The target was the acyl carrier protein from Micromonospora: MSATTWPAPFEAILRRYLAAVSTDEDVPAEPLVDLGLDSLRATALLTELEKEFGVDFGDEVLDPALFSSAGHMWTVVQGLMGDSSSRAPQ

The starting binder was a nanobody, numbered sequentially along its chain: QLQLVESGGGLVQAGGSLRLSCTASGSIDIAGWFRQGPGKEREFVAVIRGTGGRKYYVDSVKGRFTISRDNAKNTLYLQMNSLKSEDTAVYYCAALGFSGGAYHYWGKGTRVTVSS

This is the structural model for those sequences.
């Protein structure tokens, strides 16, 4: 059993865009491009994450490291949630 | 390999306007502008992404600069209005590519000088 570092909603969204990941295994710690992500799917993934978590990636979308692993992407989302917590809509 | 070529820089008086262009050798989807002022680190200016053209700007240029894209021409634009001396910099076009991995592609820059 592997411990996840991200919540179930993040994983559910992420897996829709990672065609190379089997449903019965953990998401590998590999670059998302190597797990089946392309530029069109990357844009859709980011948009869904922004909607789900109430964040705006802003300039982070231009940093290739954003796509270097699922863990790193979650770290960025989590940081953006912390920055906007005082502005969260009701 | 994606190539990016900026143009449109020049000398302009404060309060003036310039339009920068960045022509890419292929399709661009996530692309933006950075700038580097004299003796400063390169800083983010603006980014555009996706078919809907979602945009994001650094606070210091909001309301003055507009990023846009013409996909038929593989060209990214930066319309700069109400220019200030603080906007003096070399402006770089940047794009994120996903061919064989995630890569940062950069142009060689175009110089903008804003005189008072």
């Amino acid at each position: 059993m592997s411990a996840t570092t991200w919540p179930a909603p993040f994983e559910a969204i992420l897996r829709r865009y990672l065609a190379a990941v089997s449903t019965d295994e953990d998401v590998p710690a590999e670059p998302l491009v190597d797990l089946g992500l392309d530029s069109l799917r990357a844009t859709a993934l980011l948009t869904e994450l922004e909607k789900e978590f109430g964040v705006d990636f802003g300039d982070e979308v231009l940093d290739p490291a954003l796509f270097s692993s699922a863990g790193h992407m979650w770290t960025v989302v989590q940081g953006l949630m912390g920055d906007s917590s005082s502005r969260a809509p009701q | 390999q994606l190539q990016l070529v900026e143009s449109g820089g020049g000398l302009v008086q404060a309060g003036g306007s310039l339009r920068l262009s960045c022509t890419a050798s292929g399709s661009i989807d996530i692309a933006g502008w950075f700038r580097q002022g004299p003796g400063k680190e390169r800083e983010f200016v603006a980014v555009i992404r996706g078919t809907g053209g979602r945009k994001y700007y650094v606070d210091s240029v909001k309301g003055r600069f507009t990023i846009s894209r013409d996909n038929a021409k593989n060209t990214l634009y930066l319309q700069m209005n109400s220019l200030k001396s603080e906007d003096t910099a070399v402006y770089y076009c940047a794009a994120l590519g996903f061919s064989g991995g995630a890569y940062h592609y950069w142009g060689k820059g175009t110089r903008v000088t804003v005189s008072s």

All structures and outcomes were predictions drawn from modeled interfaces, not measurements.

The first step put tyrosine in place of binder Arg54 and histidine in place of Phe98, and the calculation strongly disfavored the pair. Arg54 had formed salt bridges with target Glu50 and Asp56, while Phe98 had rested against target Val33, Asp38, Ser39, Ala42 and Phe67. The variant could not be placed reliably, and either loss might have been responsible.

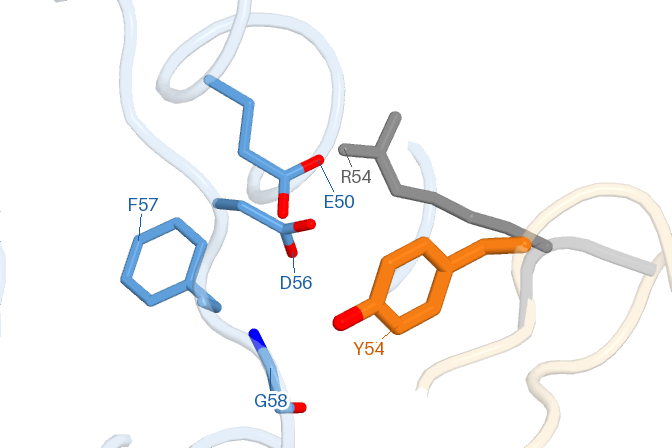
Tyrosine (orange) in place of binder Arg54 (gray), overlaid on the earlier pose near target Glu50 and Asp56 (blue). Each close-up shows one of several predicted models, with close polar atoms joined by dashes; only those that persist from model to model count as bonds in the text.

Tryptophan in place of binder Gly101 was also strongly disfavored. The glycine had only grazed target Val33, and no dependable binding mode emerged without it. The loop may have lacked room for an indole or needed glycine's backbone freedom.

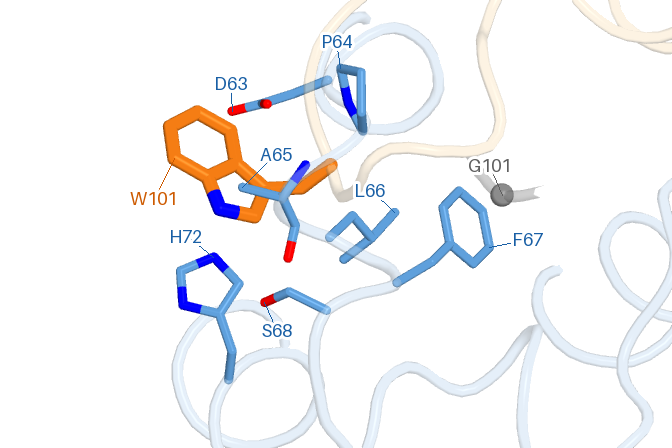
Tryptophan in place of binder Gly101, overlaid on the earlier pose near target Pro64 and Phe67.

Histidine in place of binder Asp29, with lysine in place of Tyr103, was favored, and both entered the working design. Asp29 had hydrogen-bonded to target Thr43; His29 instead bonded to target Ser39 and lay against both it and Leu40. Binder position 103 only brushed target Pro64 before and after, and binder Ile30 lost contact with target Leu62. The histidine's added packing offered a plausible explanation, although neither substitution was tested alone.

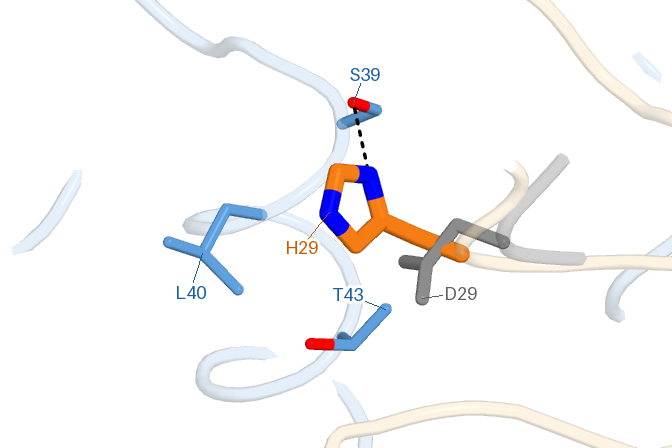
Histidine in place of binder Asp29, with target Ser39, Leu40 and Thr43.

The next step combined proline in place of binder Ile30 with tyrosine in place of Leu96 and was heavily disfavored. Ile30 had contacted target Thr43 and Val61, and Leu96 had covered target Pro64 and Phe67. With no trustworthy complex to inspect, loop distortion by proline and crowding by tyrosine both remained possible.

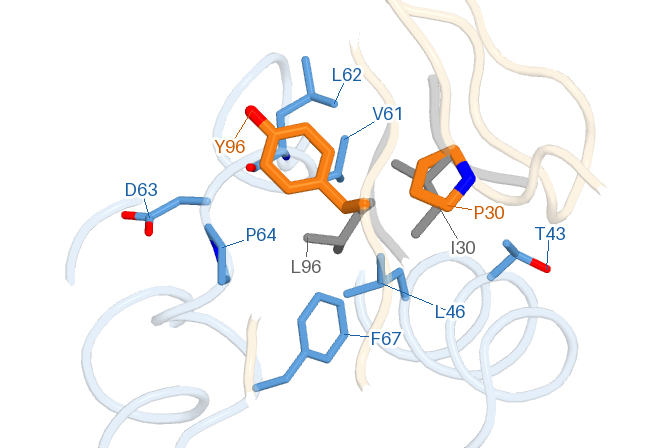
Proline in place of binder Ile30 and tyrosine in place of Leu96, overlaid on the earlier pose near target Thr43, Val61, Pro64 and Phe67.

With arginine in place of binder Phe98, the design was strongly disfavored. The phenyl ring had fitted among target Val33, Asp38, Ser39, Ala42 and Phe67, whereas the variant had no reliable placement. A flexible, charged side chain probably suited this partly nonpolar site poorly, despite the nearby aspartate.

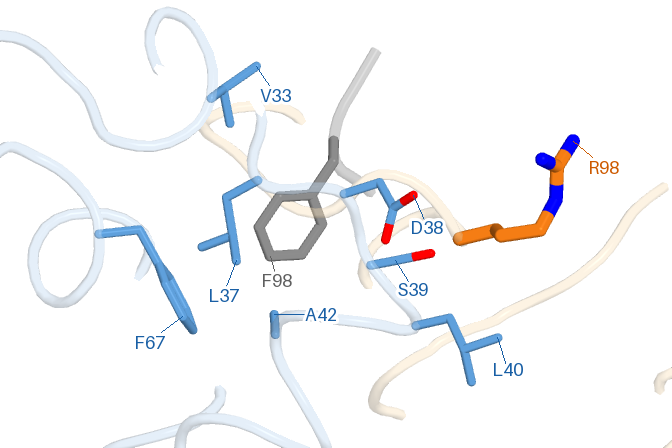
Arginine in place of binder Phe98, overlaid on the earlier pose near target Val33, Asp38 and Phe67.

Histidine in place of binder Arg49 left the prediction essentially unchanged and was not adopted. The salt bridge to target Glu50 gave way to hydrogen bonds with target Thr43 and Glu50, while packing against target Leu46 and Val61 persisted. The backbone of binder Gly50 also gained a hydrogen bond to target Thr43. These new bonds may have offset the lost charge pairing.

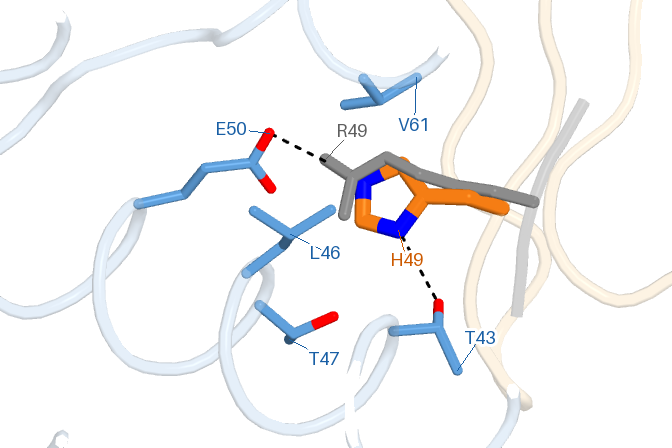
Histidine in place of binder Arg49, with target Thr43, Leu46, Glu50 and Val61.

Serine in place of the same Arg49 was sharply disfavored by the calculation. No credible complex emerged. Serine was presumably too short to reach target Glu50 or to cover Leu46 and Val61, as both arginine and histidine had done.

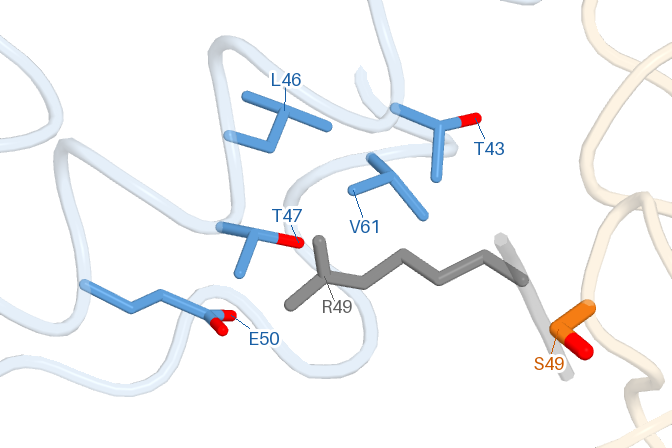
Serine in place of binder Arg49, with target Leu46, Glu50 and Val61.

Valine in place of both binder Gly32 and Gly101 was strongly disfavored. The glycines had made only glancing contact with target Leu62 and Val33, respectively, yet the variant's position on the target became uncertain. Branched side chains may have crowded the interface or strained the backbone, but the two effects were not separated.

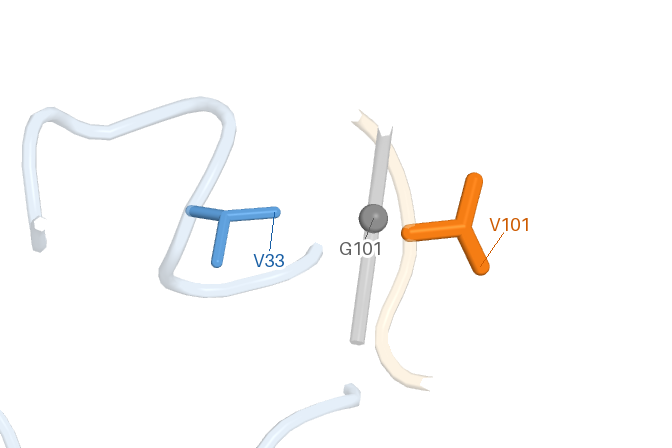
Valine in place of binder Gly101, with target Val33.

Another step put tyrosine in place of both binder Gly50 and Phe98, which the calculation heavily disfavored. Gly50 had scarcely met target Thr43, while Phe98 had filled its site beside target Ala42 and Phe67. No dependable model showed whether the bulk at position 50 or the hydroxyl at position 98 was at fault.

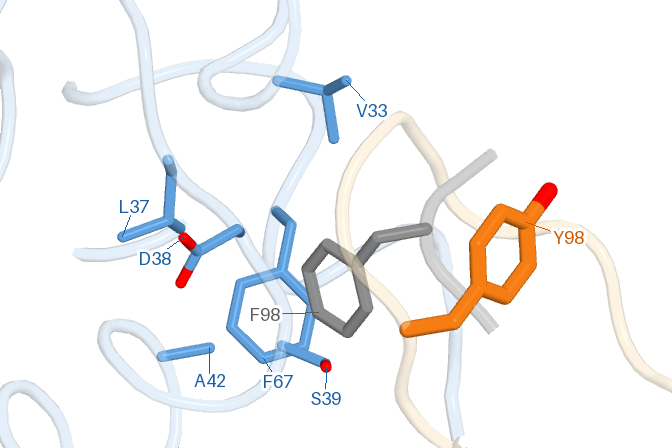
Tyrosine in place of binder Phe98, overlaid on the earlier pose near target Val33, Ala42 and Phe67.

Proline in place of binder Thr51 was favored and joined His29 and Lys103 in the working design. Threonine had hardly reached target Leu40, whereas proline settled against it. The nonpolar ring likely suited the leucine better and may also have steadied the binder loop.

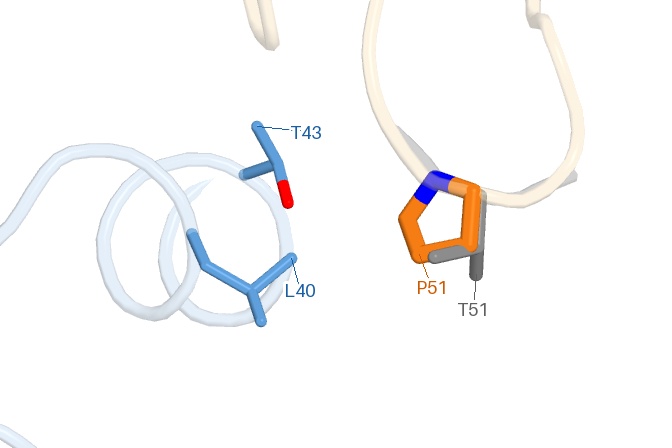
Proline in place of binder Thr51, with target Leu40 and Thr43.

Histidine in place of binder Arg49 was tried again, now alongside Pro51, and was disfavored. It kept contact with target Val61 and added Leu46, but exchanged the Glu50 salt bridge for a hydrogen bond, this time without bonding to target Thr43. Binder Pro51 also parted from target Leu40, and binder Tyr56 from target Asp59. The cost of this substitution thus appeared to depend on the surrounding loop.

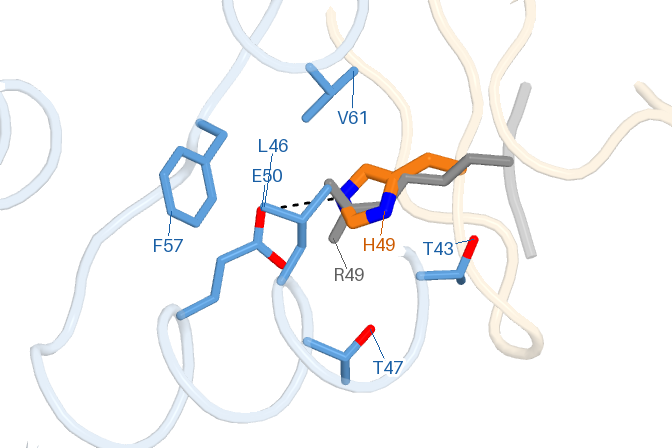
Histidine in place of binder Arg49, with target Leu46, Glu50, Phe57 and Val61.

Asparagine in place of binder Phe98 proved strongly disfavored. The ring's contacts had by then extended to target Leu37, and the variant yielded no convincing arrangement. A small polar amide probably could not replace that broad hydrophobic surface.

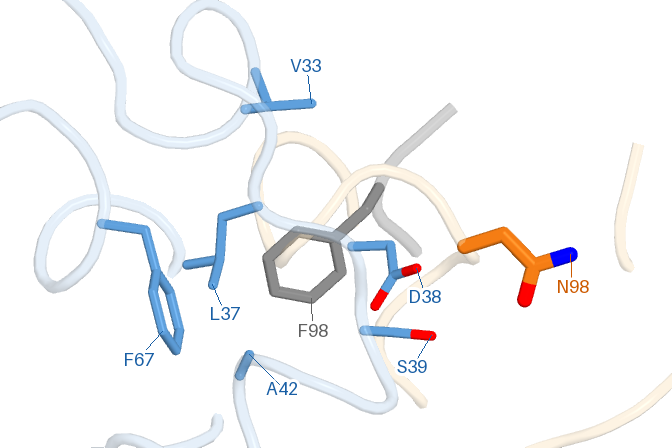
Asparagine in place of binder Phe98, with target Val33, Leu37, Ala42 and Phe67.

When aspartate in place of binder Pro51 was paired with leucine in place of Tyr56, the calculation strongly disfavored the result. Pro51 had leaned on target Leu40, and Tyr56 had lain along target Gly58 and Asp59. Placement of the variant was unreliable; a charge beside the target leucine, loss of the aromatic ring, or both could have contributed.

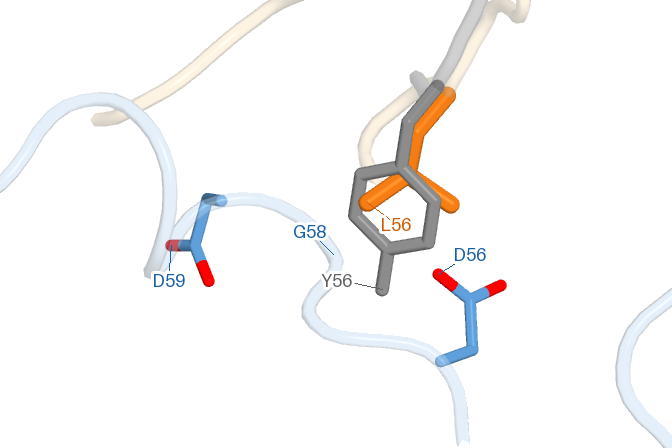
Leucine in place of binder Tyr56, with target Asp56, Gly58 and Asp59.

Leucine in place of binder Ile30 was disfavored. In the working design, isoleucine touched target Thr43, Val61 and, once again, Leu62; leucine kept Thr43 and Val61 only. Binder Phe44 also lost target Leu62, and binder Tyr56 lost target Asp59. Since the two side chains are isomers, branching seemed to matter beyond hydrophobicity alone.

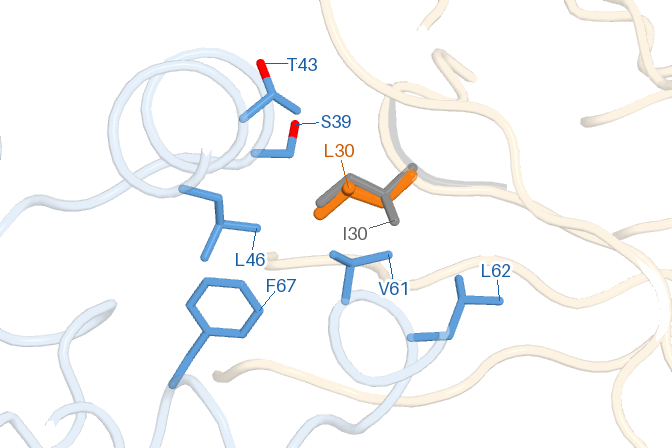
Leucine in place of binder Ile30, with target Thr43, Val61 and Leu62.

A further step introduced tyrosine in place of binder Arg49, and the calculation disfavored it. Tyrosine lay against target Glu50 and Val61 and hydrogen-bonded to the glutamate, but the salt bridge disappeared, as did the contact between binder Tyr56 and target Asp59. A neutral donor apparently replaced arginine only in part.

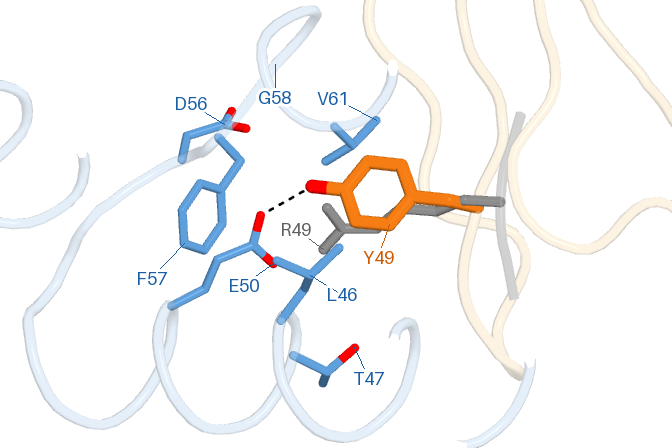
Tyrosine in place of binder Arg49, with target Glu50 and Val61.

Valine in place of binder Phe98 was heavily disfavored and gave no reliable complex. Although hydrophobic, valine was probably too small to span the surface the ring had covered, which included target Val33, Leu37, Ala42 and Phe67.

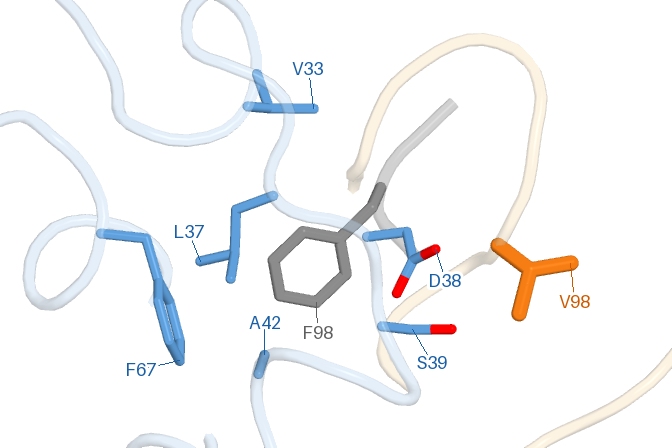
Valine in place of binder Phe98, overlaid on the earlier pose near target Val33, Leu37, Ala42 and Phe67.

Valine in place of binder Ala102 was favored by the calculation and was retained. It preserved alanine's contacts with target Pro64 and Phe67 and reached target Val33, which binder Phe98 relinquished. The extra methyl groups plausibly filled this nonpolar patch more completely.

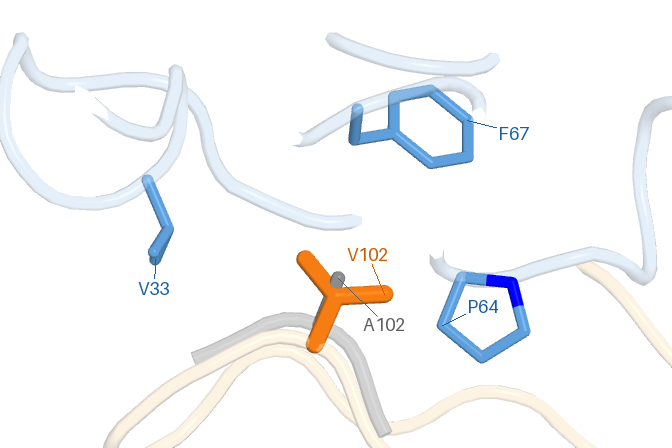
Valine in place of binder Ala102, with target Val33, Pro64 and Phe67.

The best design carried His29, Pro51, Val102 and Lys103. The calculation strongly favored it over the starting nanobody, although confidence in its modeled interface was moderate. Its sequence was: QLQLVESGGGLVQAGGSLRLSCTASGSIHIAGWFRQGPGKEREFVAVIRGPGGRKYYVDSVKGRFTISRDNAKNTLYLQMNSLKSEDTAVYYCAALGFSGGVKHYWGKGTRVTVSS

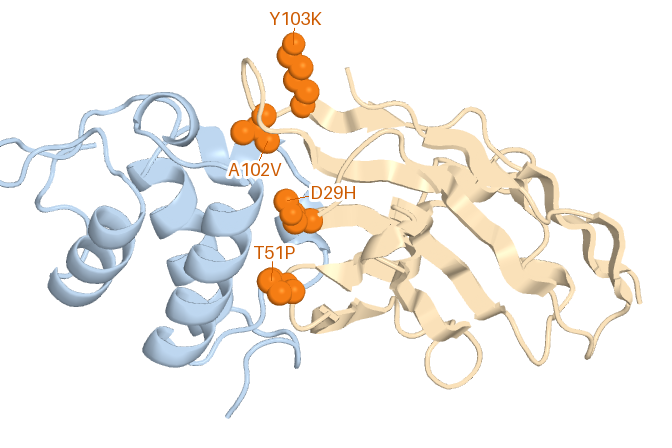
The final complex, with the target in pale blue, the binder in pale orange and the substituted side chains as orange spheres.

Overall, the predictions favored a binder that covered the target's nonpolar patches with closely fitting side chains. Binder Phe98 lay against target Asp38, Ser39, Ala42 and Phe67, with binder Leu96 and Val102 over target Pro64 and Phe67. Isoleucine was preferred to leucine at position 30, beside target Val61. Near target Leu40, proline was favored at position 51, as was histidine at 29, though only tested together with Lys103. Binder Phe34, Phe44 and Val47 surrounded target Leu62, and binder His104 hydrogen-bonded to its backbone, but these positions were never varied.

On the acidic side, the favored design paired binder Arg49 with target Glu50 and binder Arg54 with Glu50 and Asp56, while binder Tyr56 lay along target Gly58 and Asp59 and hydrogen-bonded to target Arg87. The predictions argued against charged, small or polar replacements for binder Phe98, a short side chain at position 49, and added bulk at Gly101. Changes at binder Gly32, Gly50, Arg54, Tyr56 and Leu96 appeared only in disfavored pairs, so their individual requirements remained unresolved.